# Shaping a minibinder against a Bacillus zinc ribbon protein

The target is a zinc ribbon domain-containing protein from Bacillus, possibly represented here by a single domain.

Target sequence: MKTCAYCGSELASNYCSYCEMNLKPDDILENGQRKKHTLSYEPDPADIYKSTPELLKSKTIELIFLLKYARKYRSDVYNGRVNIYRAKQAGQSNEQLEQFQQDSYKEYEKATRKVWVIENIIADRIGYIPEEINDKFLFAYLNKIEKKQGKLMMMKSRS

The binding site is mostly helical. At its center, target residues V77, G80, I84, L97 and F100 form a largely nonpolar surface. A loop bearing Q92 and S93 lies at one end, while Y49, Y73 and the charged E107 and K110 lie toward the other.

Starting binder: SNATALKNIIQIAKFLFMFAIPKLRRRRHDDDDDDDDDSDEEIRELAEKMLSEMAEIVLGLLAQL

Co-folded model of the target and the binder:
Amino acid sequence: MKTCAYCGSELASNYCSYCEMNLKPDDILENGQRKKHTLSYEPDPADIYKSTPELLKSKTIELIFLLKYARKYRSDVYNGRVNIYRAKQAGQSNEQLEQFQQDSYKEYEKATRKVWVIENIIADRIGYIPEEINDKFLFAYLNKIEKKQGKLMMMKSRS
Amino acid sequence: SNATALKNIIQIAKFLFMFAIPKLRRRRHDDDDDDDDDSDEEIRELAEKMLSEMAEIVLGLLAQL
């Protein structure tokens, strides 16, 4: 029995009369089932380079992982640039290193803007920007996703 | 000292390597084409170019010791 993913109404077509909308295929489910929001795989860290429109399509839990990755990468680029500065203060430099220092600044800017994109998408969804994303926070979030999917949307028949 | 200078070179080499990995991953993510032969060749060429640039930096610094 086909049912609307939002209200659980039985469907004869892709239109839900209670919600007053046409449903995407992913929003047409069976027997009052809810959409699954479980995470099958931890996101690939390279996904931080997805465009803003593609990041908008990501699940919130995926974006939280990506924010952790983007912040880590920004910090790593920053620290690497500090190491270049220290080497230069010690008289260690060449033309190729100077070019790399400039290129790494551009990478720092890219990473910073990706952090801001992901932060603002998350804030639009949950109302704040997470300040610390550690393993404890992530495991608690994942546990809620796995165990708190909600009951089936089924109305009992009146007799 | 040479020990300090070598430590700095090692840290720069680590940064160069860390810098290269995301660029290679970005290249693979941007490739929607299923033509594996052409995609693998482009990634190999990018990796070789990046390794050559890294080697130029590191060897140049080592030559200053």

This 65-residue minibinder lays its first helix along the site, while its second meets the region from target Q92 to F100. All structures and outcomes described here are predictions from models, and none has been checked by experiment.

## Design 1: F15E and L61D

With F15E in the first helix and L61D in the second, predicted affinity falls sharply. In the starting binder, F15 nestles among target V77, G80, R81, I84, F100 and S104, while L61 rests against target Q92, S93 and L97. The variant cannot be placed reliably on the target. Burying carboxylates is probably costly, although the two effects cannot be separated.

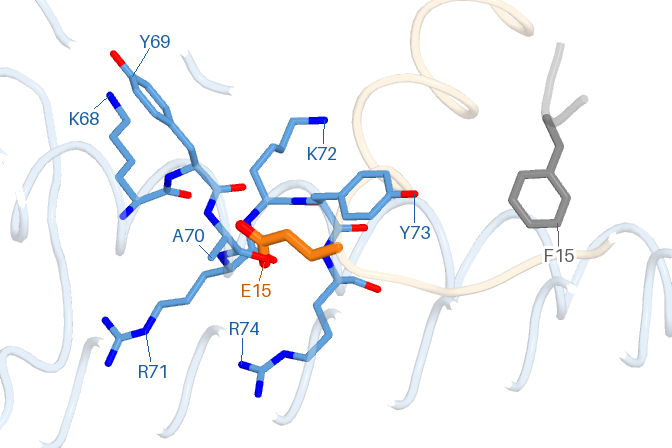
F15E, with the variant overlaid on the earlier pose near target K68 to R74; the old side chain is gray, the new one orange and the target residues blue. Throughout, dashed lines are the polar contacts of just the one model drawn; the text goes by what most predictions agree on, which may be fewer bonds.

## Design 2: P22G

The first-helix substitution P22G is superior by the score, and this design becomes the current lead. Proline sits against target Y49 and Y73, which glycine only grazes. Farther along, however, binder R25 and H29 now meet Y49, and H29 hydrogen-bonds to its backbone. Proline distorts helices, so removing it may let this stretch settle closer to the target.

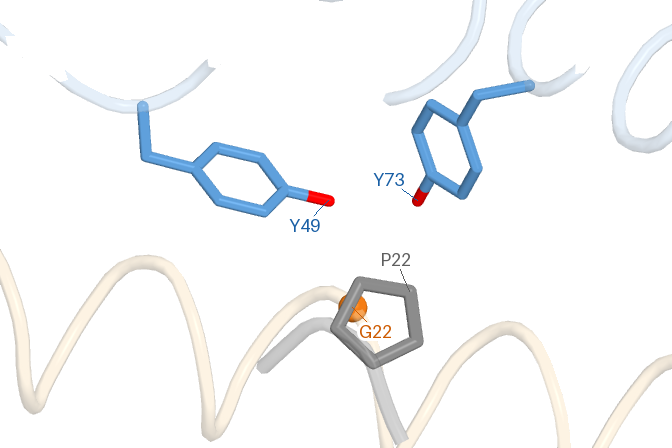
P22G beside target Y49 and Y73.

## Design 3: K23E and R26H

Combining K23E and R26H in the first helix lowers predicted affinity. Histidine retains the contact with target Y49 but gives up arginine's salt bridge to target E107. Where lysine only brushed E107, glutamate brings a like charge near it, and binder H29 also loses its hydrogen bond to Y49. A poorer charge balance around E107 is a plausible cause.

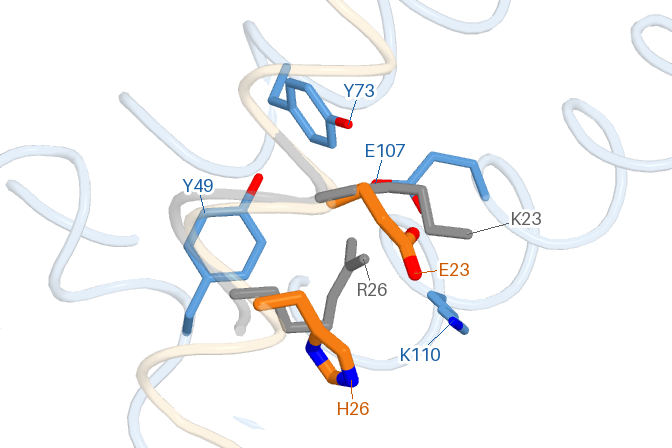
R26H and K23E with target Y49, Y73, E107 and K110.

## Design 4: N8V

N8V, early in the first helix, is inferior by the score. Asparagine touches target A87 and hydrogen-bonds to target Q92. Valine lies against target N83, R86 and A87 but has no polar group to offer, and the backbone hydrogen bond from binder A5 to Q92 disappears too. The new packing apparently cannot repay the loss of these links to the loop.

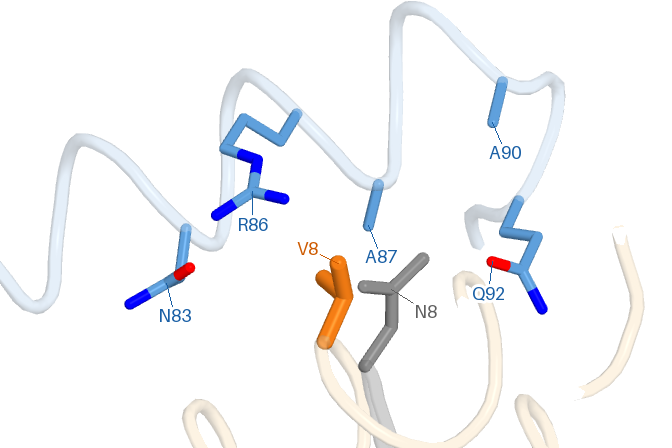
N8V among target N83, R86, A87, A90 and Q92.

## Design 5: F15M

Predicted affinity falls steeply with F15M. Methionine still reaches target G80, R81, I84 and F100, but loses V77 and S104, and binder H29 no longer hydrogen-bonds to target Y49. Hydrophobicity alone seems insufficient here. A broad, rigid ring probably fills the space over the tiny G80 better than a flexible chain does.

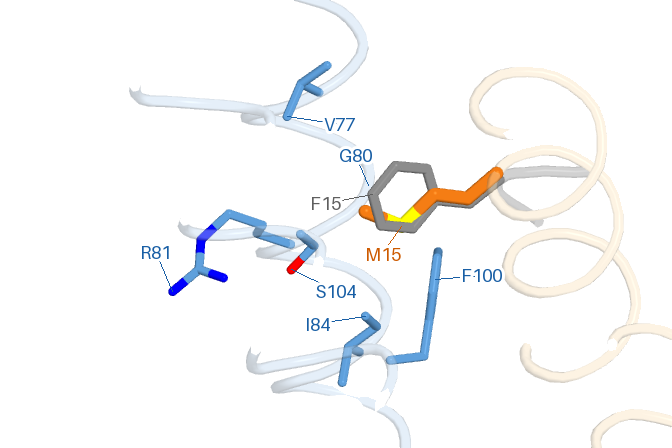
F15M surrounded by target V77, G80, R81, I84, F100 and S104.

## Design 6: Q11M and R25K

Together, Q11M and R25K leave predicted affinity about level, and neither is kept. Both sit in the first helix. Methionine meets target N83 as glutamine does, while lysine preserves arginine's charge and its contact with target Y49, though not with A46. The chemistry that the target encounters appears little altered.

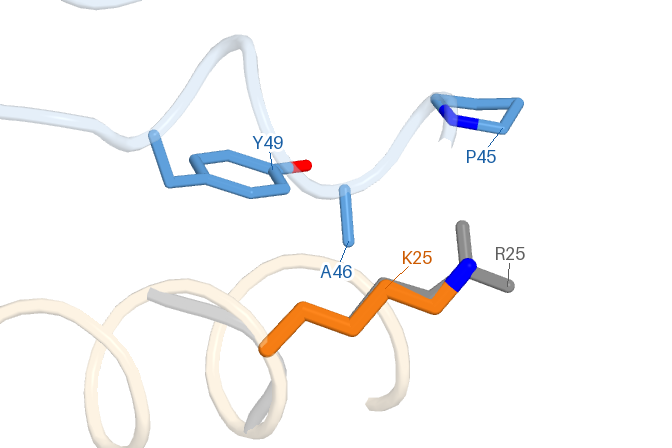
R25K near target P45, A46 and Y49.

## Design 7: M18N

The design carrying M18N, midway along the first helix, is inferior by the score. Methionine lies across target Y73, D76 and V77, whereas the shorter, polar asparagine finds no lasting partner. Target Y49 also loses its contact with binder R25 and its hydrogen bond with binder H29. Nonpolar packing at position 18 may help seat this part of the helix.

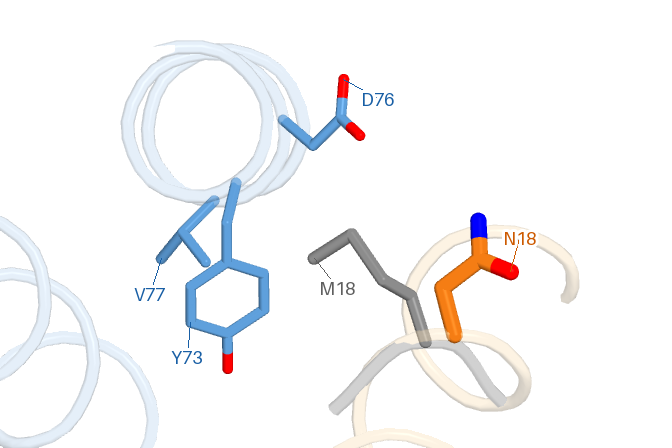
M18N opposite target Y73, D76 and V77.

## Design 8: L16I

L16I makes no appreciable difference to predicted affinity and is not retained. Either isomer reaches target F100 from the first helix, suggesting some freedom in side-chain shape. The hydrogen bond between binder H29 and target Y49 is lost here too, so its loss alone is unlikely to explain the earlier declines.

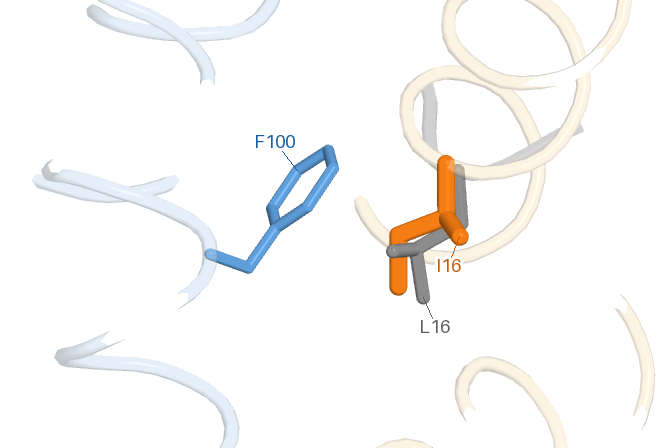
L16I next to target F100.

## Design 9: H29Y

H29Y, late in the first helix, is comparable by the score, so the current lead stands. Both rings rest on target Y49 and K50. Histidine hydrogen-bonds to their backbone, whereas tyrosine bonds to target D47. With the packing preserved, the choice of polar partner seems to matter little.

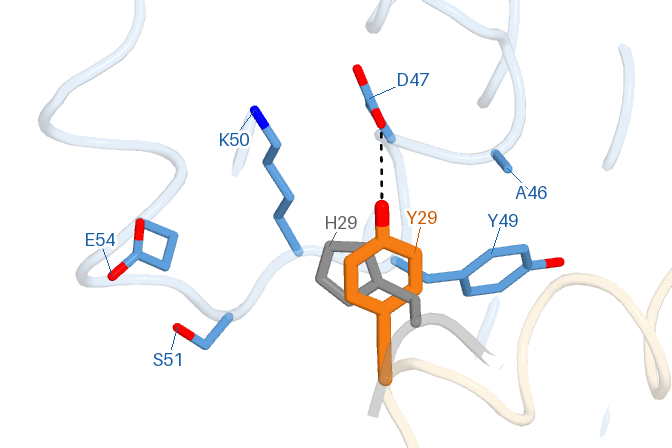
H29Y with target A46, D47, Y49, K50, S51 and E54.

## Design 10: I57M and Q64M

When I57M and Q64M enter the second helix, predicted affinity falls. Position 57 keeps its contacts with target Q96, L97 and F100 and its backbone hydrogen bond to target N94. At position 64, methionine merely skims the loop, giving up glutamine's hydrogen bond to the backbone of target S93. Binder L61 also shifts from target Q92 to N94. A looser hold on the loop could be responsible, but neither substitution is tested alone.

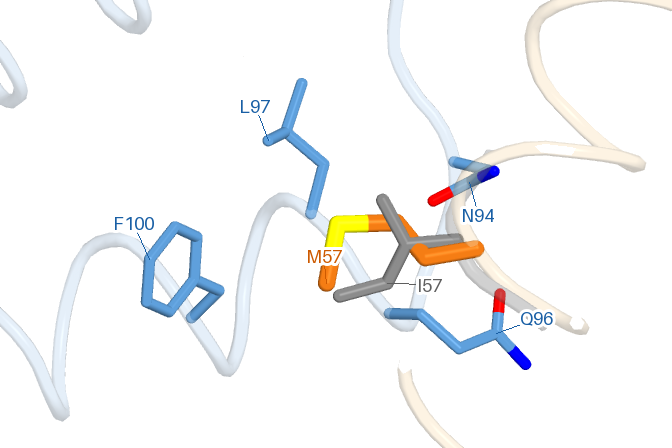
I57M beside target N94, Q96, L97 and F100.

## Design 11: L61K

On its own, L61K is far inferior by the score. Leucine fits against target Q92, S93 and L97, and with lysine no dependable binding arrangement emerges. Taken with design 1, which includes aspartate here, this suggests that the position needs a nonpolar side chain.

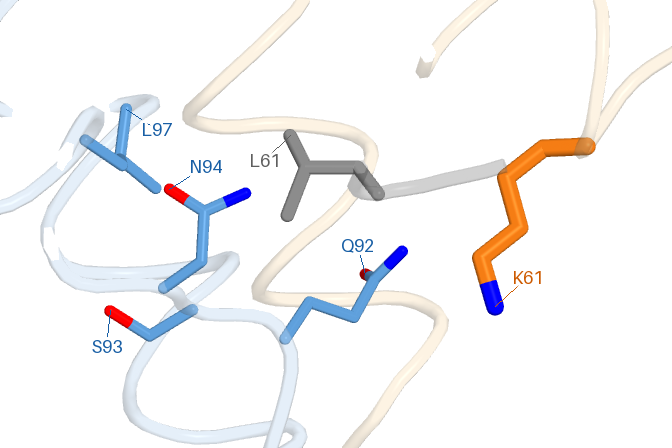
L61K, with the variant superimposed on the earlier pose, near target Q92, S93, N94 and L97.

## Design 12: Q11F

Predicted affinity holds steady with Q11F, which is not carried forward. Like glutamine and methionine, phenylalanine contacts just N83 on the target. The ring finds no additional partner, which may be why its extra nonpolar surface brings no benefit.

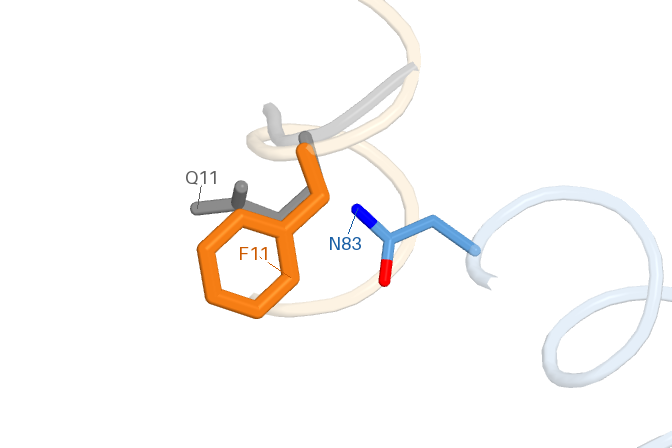
Q11F alongside target N83.

## Design 13: M18R and K23A

Pairing M18R with K23A reduces predicted affinity. Arginine forms a salt bridge with target D76, but it approaches the positive target K72 and forfeits methionine's packing across Y73, D76 and V77. Alanine removes only a glancing contact with target E107. Position 18 is thus the likelier cause, in line with design 7, although the pairing leaves this uncertain.

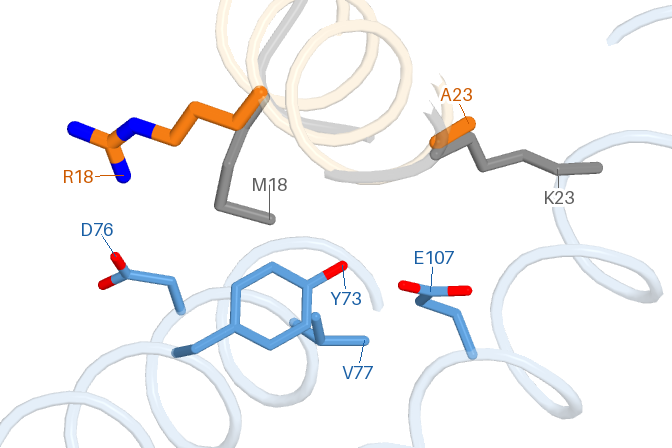
M18R and K23A with target Y73, D76, V77 and E107.

## Design 14: M18I and H29V

With M18I and H29V, predicted affinity rises, and both join P22G in the current lead. Isoleucine keeps methionine's contacts with target Y73 and D76, though not V77. Valine gives up histidine's hydrogen bonds but touches target A46 as well as Y49 and K50. Compact nonpolar side chains may suit both patches, but the gain belongs to the pair.

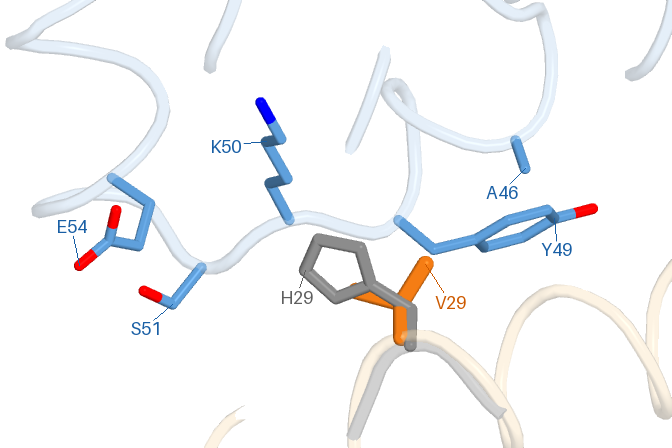
H29V near target A46, Y49, K50, S51 and E54.

## Design 15: F19Y and R25Q

The first-helix pair F19Y and R25Q roughly ties with the current lead by the score and is set aside. Tyrosine retains phenylalanine's contacts with target F100 and E107 while losing D103 and S104. Glutamine meets target A46 and Y49 just as arginine does, suggesting that this contact needs no positive charge.

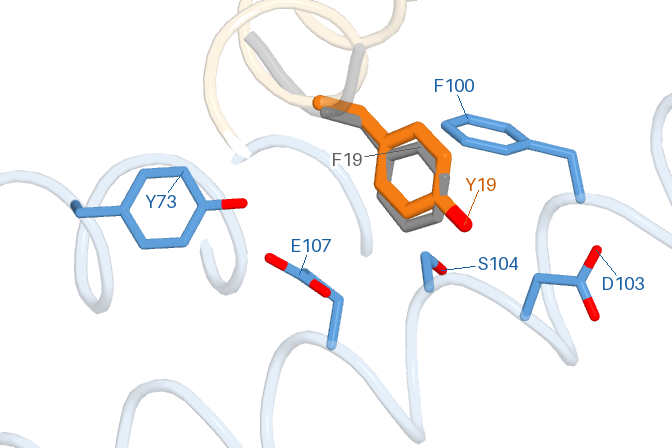
F19Y among target Y73, F100, D103, S104 and E107.

## Design 16: Q11N and R26E

Adding Q11N and R26E gives a design that is superior by the score and becomes the current lead. Asparagine maintains the contact with target N83. At position 26, both side chains lie against target Y49 and K110, but their charge relationships are opposite: arginine pairs with target E107 beside the like-charged K110, whereas glutamate pairs with K110 beside the like-charged E107.

Binder K23 now forms its own salt bridge to E107, so both target charges have partners, and binder R25 gains a contact with target P45. The charge pairing plausibly explains the rise, though Q11N may contribute.

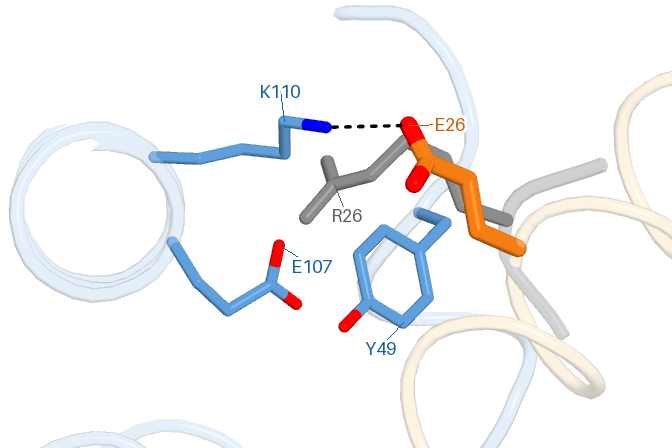
R26E facing target Y49, E107 and K110.

## Design 17: N8A and F15E

After N8A and F15E, predicted affinity falls drastically, and the current lead is retained. No trustworthy pose is available to show the new contacts. Alanine cannot make asparagine's side-chain hydrogen bond to target Q92, and glutamate replaces the ring beside target I84 and F100 with a charge. Designs 4 and 5 suggest that both losses matter.

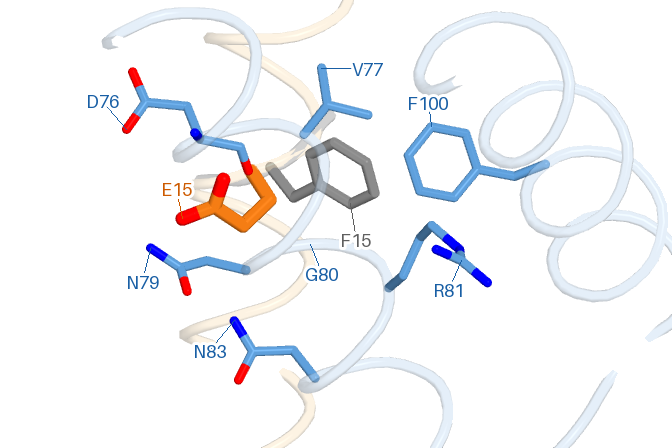
F15E with target D76, V77, N79, G80, R81, N83 and F100.

## The final design

Design 16 is the best overall. It carries Q11N, M18I, P22G, R26E and H29V, is far superior to the starting binder by the score, and has a confidently predicted interface.

Final sequence: SNATALKNIINIAKFLFIFAIGKLRERRVDDDDDDDDDSDEEIRELAEKMLSEMAEIVLGLLAQL

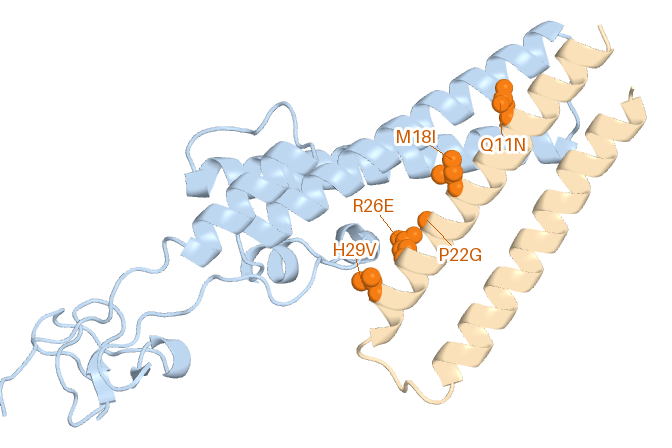
The final complex, with the target pale blue, the binder pale orange and side chains that differ from the start shown as orange spheres.

## What this target wants from a binder

The predictions favor a nonpolar core built on an aromatic ring at binder position 15 and leucine at 61, with binder I12, L16, F19 and I57 covering target L97 and F100. Beside this core, they favor the amides of binder N8 and Q64, which hydrogen-bond to the target loop, although the evidence for Q64 comes from a paired change.

Toward target Y49 and Y73, the models prefer glycine to proline at binder position 22, along with compact nonpolar residues at 18 and 29 in combination. Binder K23 and E26 complement target E107 and K110. Binder positions 11, 16 and 25 appear tolerant of the replacements tried.

The predictions argue against charge at binder positions 15 and 61, a flexible chain in place of the ring at 15, polar or charged residues at 18, and removal of the hydrogen bonds to the loop. They also disfavor adding negative charge near target E107 while leaving it without a positive partner.